The target was a DUF4251 domain-containing protein from Nonlabens.

Target sequence: MKKLITGLLVLISLSLISCKSSFTETKRMELTAIQKDLESKSFEFQADAAFPFQTQAFNNVANDLLLQTGNNANRINLQGNNYSVQVGEKKAQFNLPFYGERRLSGGYNGDNTGFDFTSAIEVSNNQIIAKNGYLSYKFKASNKTESVDVELMIYSLNSVNLSVNSSHRTFMKYEGTLIFKEIE

Starting nanobody, numbered sequentially along the chain: QVQLVESGGGLVQPGGSLRLSCAASGFDINYSLMGWYRQAPGKQRELVARFVLGFSANYADSVKGRFTISGDNAKNTVYLQMNSLKPEDTAVYYCNAKESGGAYGGGSENYWGQGTQVTVSS

Structure prediction before any mutation:
Amino acid sequence: MKKLITGLLVLISLSLISCKSSFTETKRMELTAIQKDLESKSFEFQADAAFPFQTQAFNNVANDLLLQTGNNANRINLQGNNYSVQVGEKKAQFNLPFYGERRLSGGYNGDNTGFDFTSAIEVSNNQIIAKNGYLSYKFKASNKTESVDVELMIYSLNSVNLSVNSSHRTFMKYEGTLIFKEIE
Amino acid sequence: QVQLVESGGGLVQPGGSLRLSCAASGFDINYSLMGWYRQAPGKQRELVARFVLGFSANYADSVKGRFTISGDNAKNTVYLQMNSLKPEDTAVYYCNAKESGGAYGGGSENYWGQGTQVTVSS
């Protein structure tokens, strides 16, 4: 009985290791290819949806405004509007809508303009997070008066989350796709 | 002080080519939305091409495949290469720069050149 139970536990352990290694290895190879391309090519994040940070003030205003357009405060459809972030060698161009509150400047109806600027960037991370199955790509950008920290969480070219943490605005998350372009 | 100076316009036969230049000063074109617009007599000014240097350009449908916008960061200069010119391309061509202001649809500064005439005729 003791030898049979020990043999069964070893077999179960080997099965778990084999399955996990195979799945993780395939995903690791995919993300490693993307990681290499991020270092050597220009790319574009194409935004398909926005997910505003939920506050009571935002939800009150957003529901009144968004119901007339067929959107809601949890997910805003961006398809067909050509919202994007283009990233090249040491610079990025932002064209993203903003849905939220500016920090320290007051309510939702304040300077509610999008991210529409081009700046130099500083890449701070390009790392595969094997435990969670995504690639984390981080950079900082700024315009004249505002700085943003950007993270791309890349699960695949077709499943990318882009997060923007601004010095002046509430947190924004976008969902979309990633396209690599040749450097011109 | 921001300044845009166009050059390279002129008279050319149909099917010919011209290269327009826009020399910029007082700002860095590398961080600006740069473009070419044109205005024919009696018509509204229309977009021809625009880009941020090093990123994908947008073209009017009427010029796709014939015109190419480009830039030289070292010279702070933007170009419009115009090939296979047609009489319908006859217009004054303007260089434009939009300063990035972080505002979507507001607060941005626009700068215009004086324009350069392009005439396509036999």

All structures and binding outcomes described here were computational predictions rather than measurements.

The first trial, Phe55Tyr in the binder's CDR2, was strongly disfavored by the calculation. Phe55 had packed against target residues Gln86, Val87, Gly88, Lys91, Ala92 and Gln93, nearly all in strands. With tyrosine, the binder could not be placed reliably. Since the mutation added only a hydroxyl group, the site may have lacked room or a hydrogen-bonding partner for it.

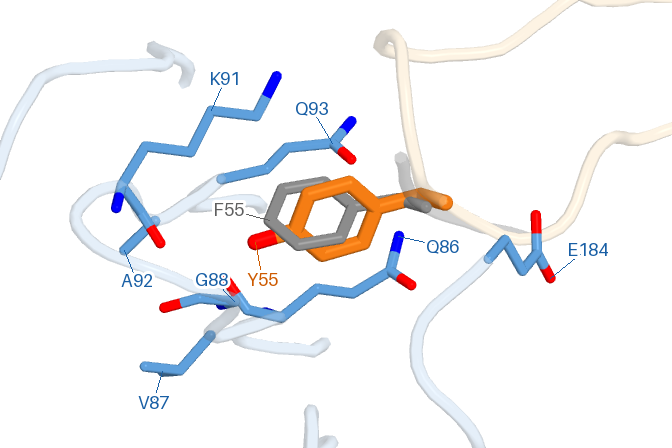
Phe55Tyr overlaid on the earlier pose near target Gln86 to Gly88 and Lys91 to Gln93, with the old side chain gray, the new one orange and target residues blue. Here and below, any dashes link polar atoms that lie close in one sampled model; the text goes by what most predictions agree on, which may be fewer bonds.

Phe55Thr was also heavily disfavored, and the starting design was kept. Again no dependable binding arrangement emerged. Threonine is short and polar, and probably could not cover the surface that the flat phenyl ring had spanned.

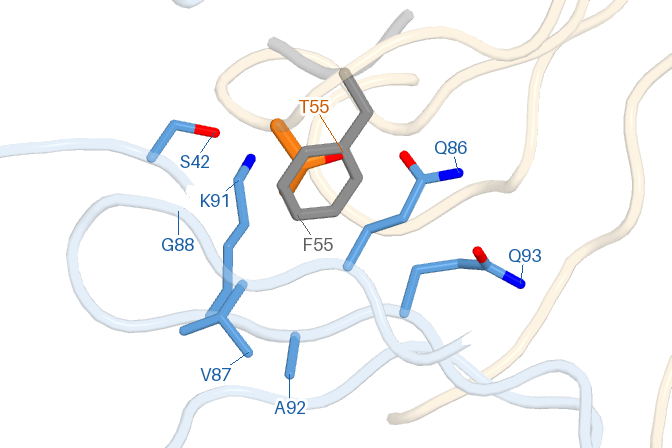
Phe55Thr with target Gln86 to Gly88 and Lys91 to Gln93.

The calculation disfavored Asn30Gln in CDR1. Binder Asn30 had packed against target Lys91 and formed two hydrogen bonds with it, one involving backbone, whereas the variant's placement was uncertain. Glutamine retains the amide but is one methylene longer, which suggested that the reach of the side chain mattered.

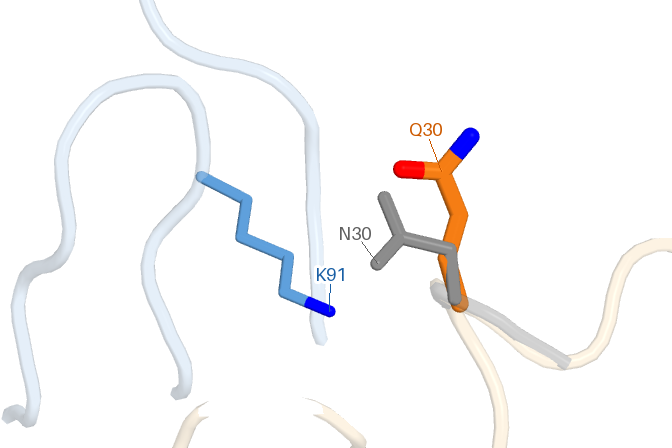
Asn30Gln with target Lys91.

Gly102Val in CDR3 made essentially no difference and was not retained. The glycine had only grazed target Asp116, Phe117 and Asn143, and valine packed against target Thr145 instead. The position accommodated a branched side chain, but this contact brought no evident benefit.

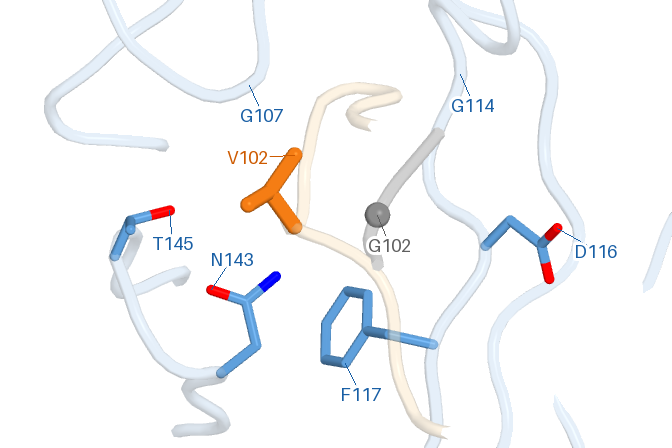
Gly102Val with target Asp116, Phe117, Asn143 and Thr145.

Tyr31Gly in CDR1 was strongly disfavored. The binder's tyrosine had rested against target Lys91 and the strand segment Thr118, Ser119 and Ala120. Without it, no well-defined complex was obtained. Glycine removes the whole side chain and makes the backbone more flexible, and the lost packing was a likely cause.

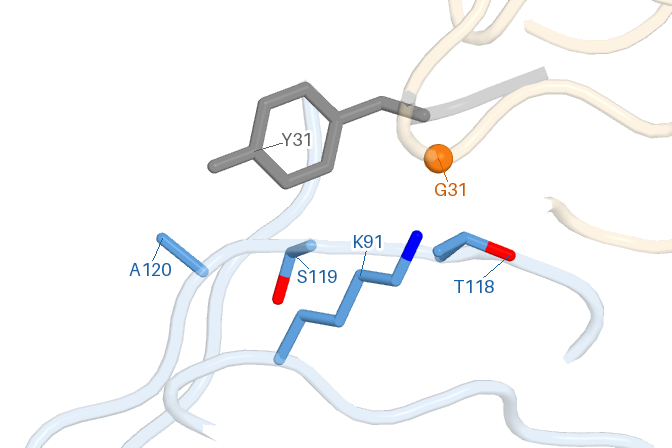
Tyr31Gly overlaid on the earlier pose, with target Lys91, Thr118, Ser119 and Ala120.

With Tyr104Ala in CDR3, the outcome was about level, so the starting design remained the best design so far. Tyrosine had made only marginal contact with target Thr113 and Gly114. Alanine packed against target His168 and formed a backbone hydrogen bond with target Glu146. The aromatic ring thus appeared dispensable here.

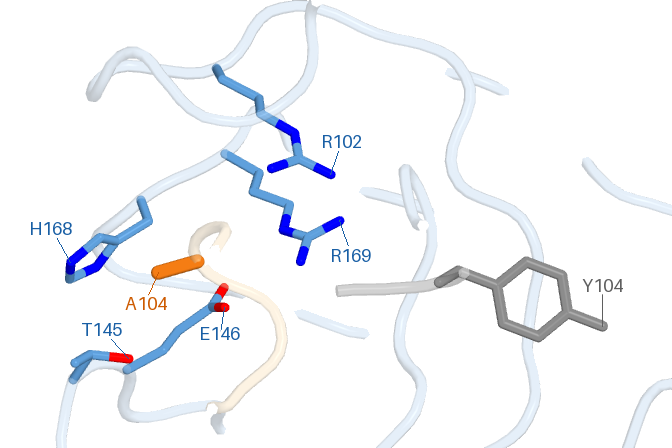
Tyr104Ala with target Glu146 and His168, the old binder superposed on the new pose.

Ser56Arg in CDR2 was favored by the calculation and became the best design so far. Serine had hydrogen-bonded to target Lys181. The longer, positively charged arginine formed a salt bridge with target Glu44 and a backbone hydrogen bond with target Gln86. It also lay near the like charge of Lys181, but the new interactions apparently outweighed any repulsion.

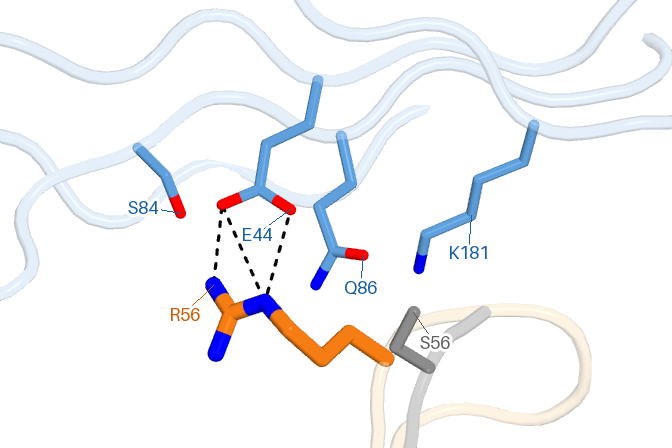
Ser56Arg with target Glu44, Gln86 and Lys181.

The next trial combined Ala103Lys and Gly105Leu in CDR3; the pair was favored and was carried forward with Arg56. Alanine had brushed several target residues, including Phe117, Asn143 and Glu146, and glycine had held no stable contact. Lys103 made a backbone hydrogen bond with target Thr145. Leu105 packed against target Phe117, Asn143, Glu146 and Val148, and made backbone hydrogen bonds with target Glu146 and Arg169. Covering the nonpolar phenylalanine and valine plausibly helped, but this trial could not separate the two mutations.

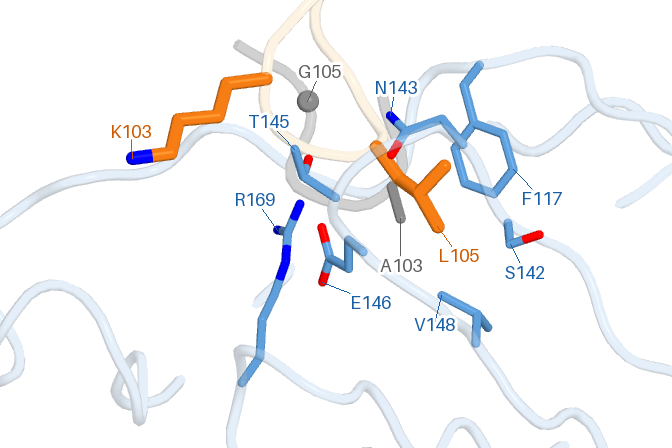
Ala103Lys and Gly105Leu with target Phe117, Asn143, Thr145, Glu146, Val148 and Arg169, the old binder superposed on the new pose.

Val52Tyr in CDR2, together with Lys98Ile in CDR3, was strongly disfavored. In the best design so far, binder Val52 packed against target Gln93 and Thr118, and binder Lys98 formed a salt bridge with target Asp116. The double variant had no reliable placement. Tyrosine may have crowded a site suited to valine, and isoleucine could not pair with the aspartate, but either change or both could have been responsible.

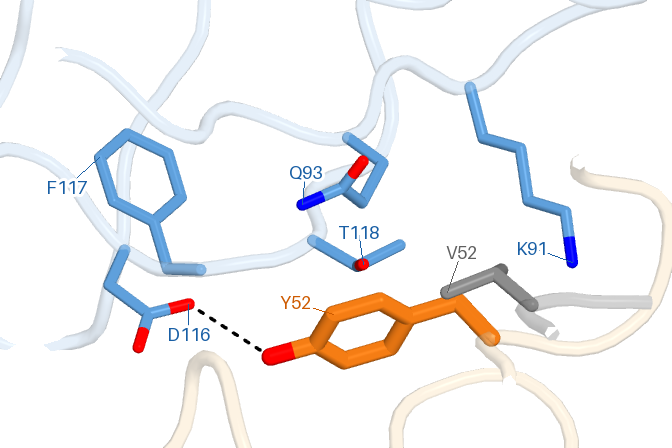
Val52Tyr with target Lys91, Gln93, Asp116, Phe117 and Thr118.

The calculation disfavored Phe55His by a wide margin. The binder's position became uncertain once the phenyl ring was no longer there to pack on the target surface from Gln86 to Gln93. Histidine is aromatic, but smaller and more polar. Alongside the tyrosine and threonine results, this suggested that the site preferred a wholly nonpolar ring.

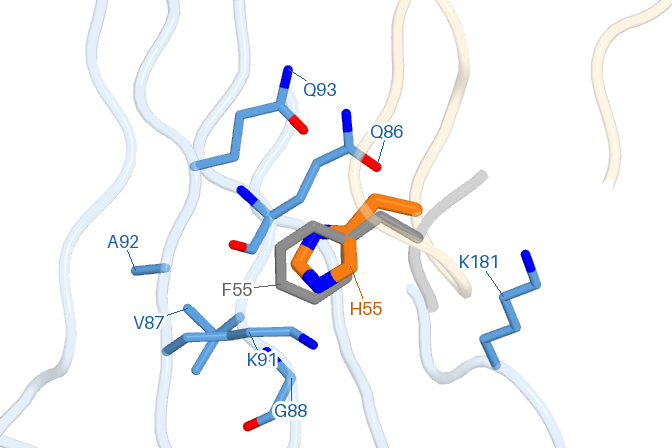
Phe55His with target Gln86 to Gly88 and Lys91 to Gln93.

Tyr31Leu was neither favored nor disfavored, and tyrosine was kept. Leucine still packed against target Lys91 and Ser119, though not Thr118 or Ala120. Elsewhere, binder Lys98 lost its salt bridge with target Asp116, and binder Leu105 lost both backbone hydrogen bonds. The contacts did not explain why these losses cost so little, although a bulky hydrophobic residue may have supplied the essential packing.

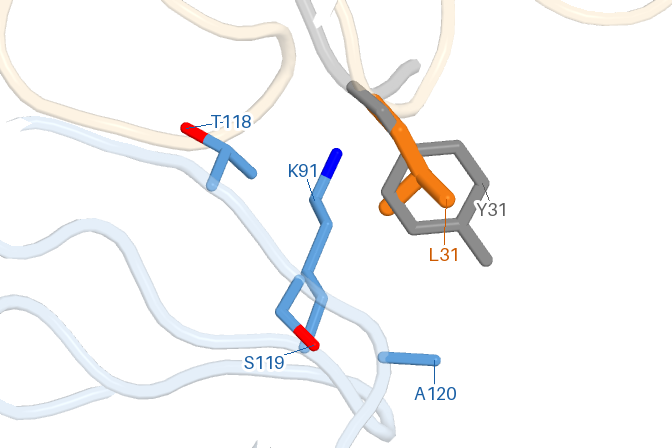
Tyr31Leu with target Lys91, Thr118, Ser119 and Ala120.

Gly107Thr in CDR3 left the outcome practically unchanged and was not adopted. Both residues made only glancing contact with target Asp116, consistent with a peripheral position where an added hydroxyl and methyl group had little to engage.

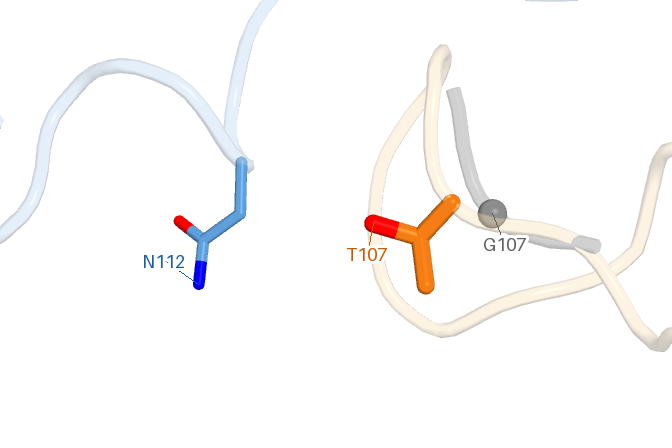
Gly107Thr with target Asn112.

Tyr104Leu was favored, giving a new best design so far. In the preceding design, the tyrosine had packed against target Arg102 and His168. The binder now shifted, and leucine settled against target Phe117, Ala141, Ser142, Glu146, Ser147 and Val148, with a backbone hydrogen bond to Glu146. Binder Leu105 left target Phe117 and Asn143 and gained Ser166, binder Ser108 hydrogen-bonded to the backbone of target Asp116, and binder Lys103 lost its bond to target Thr145. Leucine probably fitted this partly hydrophobic patch better than the larger tyrosine, while offering more surface than the alanine tested earlier.

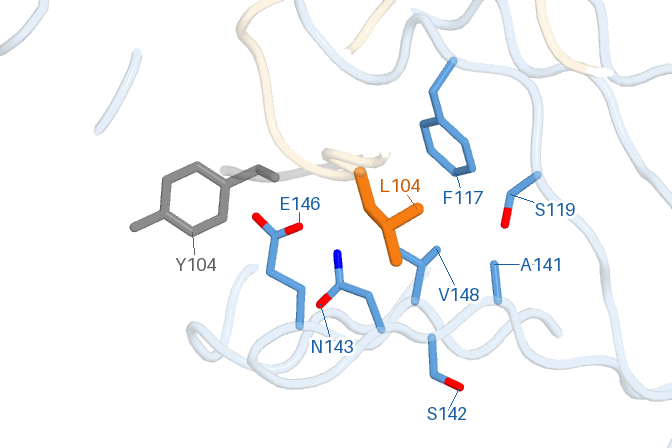
Tyr104Leu with target Phe117, Ala141, Ser142, Glu146 and Val148, the old binder superposed on the new pose.

Tyr31Ser was sharply disfavored. Of the tyrosine's target partners, serine retained only a faint contact with Thr118. The binder moved, and its Arg50 gained a salt bridge with target Asp116 while its Val52 packed against target Lys91 and Thr118. However, binder Asn30 no longer packed on Lys91, Leu104 lost target Ala141, and Ser108 lost its hydrogen bond. As with glycine, a small residue seemed unable to support this part of the interface.

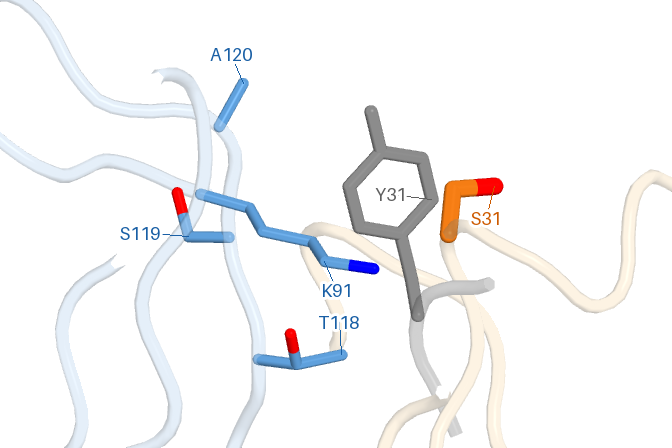
Tyr31Ser with target Lys91, Thr118, Ser119 and Ala120.

The calculation was indifferent to Lys103Ile, so lysine stayed. Lysine had only skimmed target Phe117, Asn143 and Glu146. In a shifted pose, isoleucine packed against these residues as well as Ser142 and Val148, and made a backbone hydrogen bond with Glu146. Binder Val52 and Ser100 also gained contacts, but binder Leu104 lost target Phe117 and Ala141, and binder Gly102 lost a backbone hydrogen bond with target Asn143. One hydrophobic residue appeared to have displaced another from the same patch, without net gain.

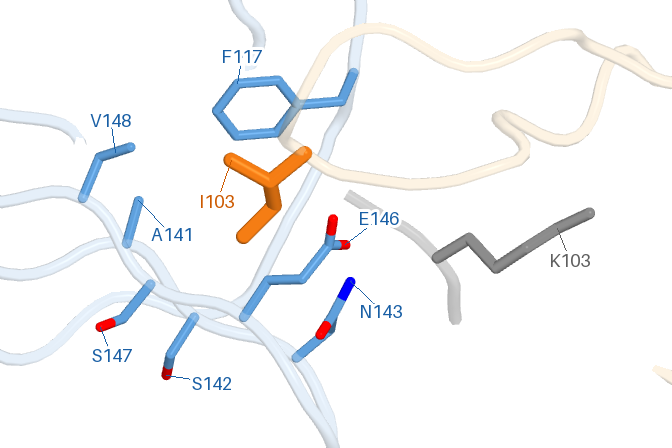
Lys103Ile with target Phe117, Ser142, Asn143, Glu146 and Val148, the old binder superposed on the new pose.

The reversion Leu105Gly was disfavored by the calculation. Leucine had packed against target Phe115, Glu146 and Ser166, whereas glycine merely brushed target Arg102, Thr113, Gly114 and Arg169. The pose changed, with binder Tyr31 losing target Thr118 and binder Leu104 losing target Ala141 and Ser142. This trial isolated a contribution from Leu105 in the current design, possibly including support for its neighbor's packing.

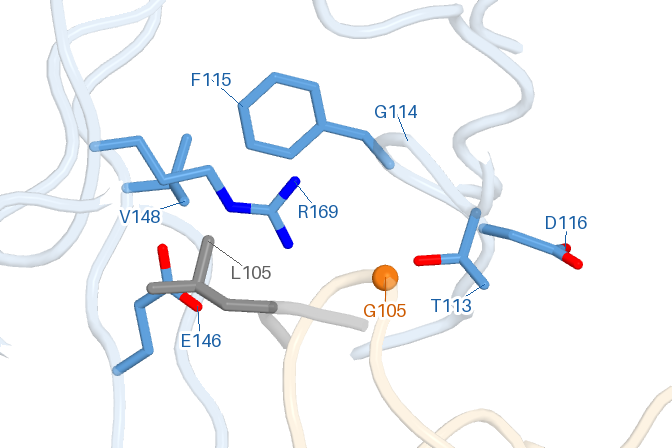
Leu105Gly with target Thr113, Gly114, Phe115, Glu146 and Arg169.

Leu105Asn was likewise disfavored. Asparagine is similar to leucine in shape but polar, and it kept no lasting contact with the target. As the binder shifted, its Val52 and Ser100 gained contacts with target Thr118, but its Tyr31 lost that residue, and its Leu104 lost target Ala141 and the hydrogen bond with Glu146. Together with the glycine result, this pointed to a need for nonpolar bulk at position 105.

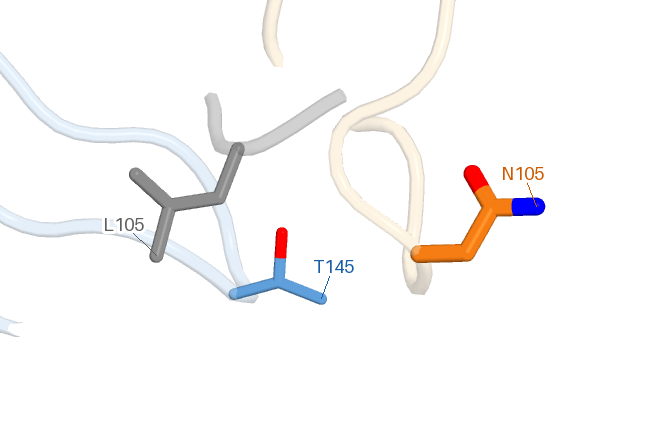
Leu105Asn with target Thr145, the old binder superposed on the new pose.

For Tyr31Met, the calculation disfavored the variant. Methionine preserved packing on target Lys91, Ser119 and Ala120, but not Thr118. Binder Leu104 gained target Asn143 but lost Ala141 and its hydrogen bond with Glu146, and binder Leu105 stopped packing on Glu146. Hydrophobicity alone therefore seemed insufficient. Flexible methionine may have braced the interface less well than tyrosine or leucine, although leucine had been tested in an earlier design.

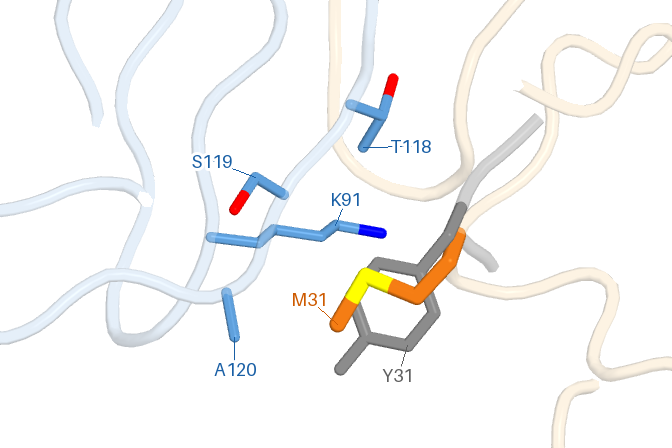
Tyr31Met with target Lys91, Thr118, Ser119 and Ala120.

The best design overall carried Ser56Arg, Ala103Lys, Tyr104Leu and Gly105Leu. It was strongly favored over the starting nanobody, and its predicted interface was of moderate confidence.

Final sequence: QVQLVESGGGLVQPGGSLRLSCAASGFDINYSLMGWYRQAPGKQRELVARFVLGFRANYADSVKGRFTISGDNAKNTVYLQMNSLKPEDTAVYYCNAKESGGKLLGGSENYWGQGTQVTVSS

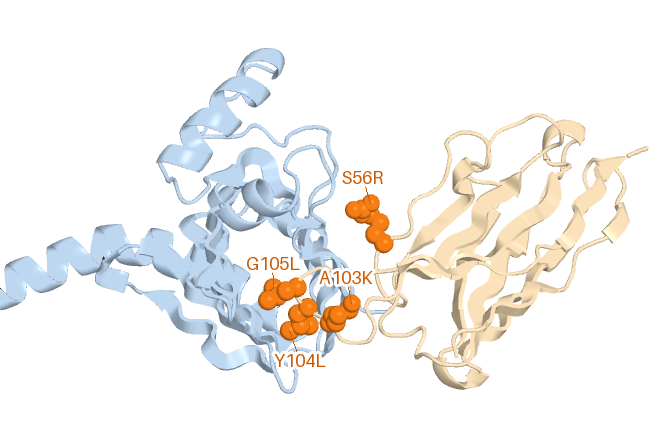
The final complex, with the target pale blue, the binder pale orange and side chains that differ from the start shown as orange spheres.

Overall, the predictions favored a binder that combined well-fitted packing on the target's strands with a few polar links. Around target Lys91, they favored the nonpolar ring of binder Phe55, the short amide of Asn30, and a bulky residue at position 31, either tyrosine or, in the design where it was tested, leucine. In CDR3, they favored leucine at 104 against target Phe117, Ala141 and Val148, and leucine at 105 against target Phe115, Glu146 and Ser166. A long, positively charged side chain at binder position 56 suited target Glu44. Binder Lys98 paired with target Asp116, although its individual value was not established.

The mutations tried at binder positions 102, 103 and 107 offered no clear gain on their own. The predictions argued against polar replacements for Phe55, a longer amide at 30, small residues or methionine at 31, glycine or asparagine at 105, and the combination of Val52Tyr with Lys98Ile.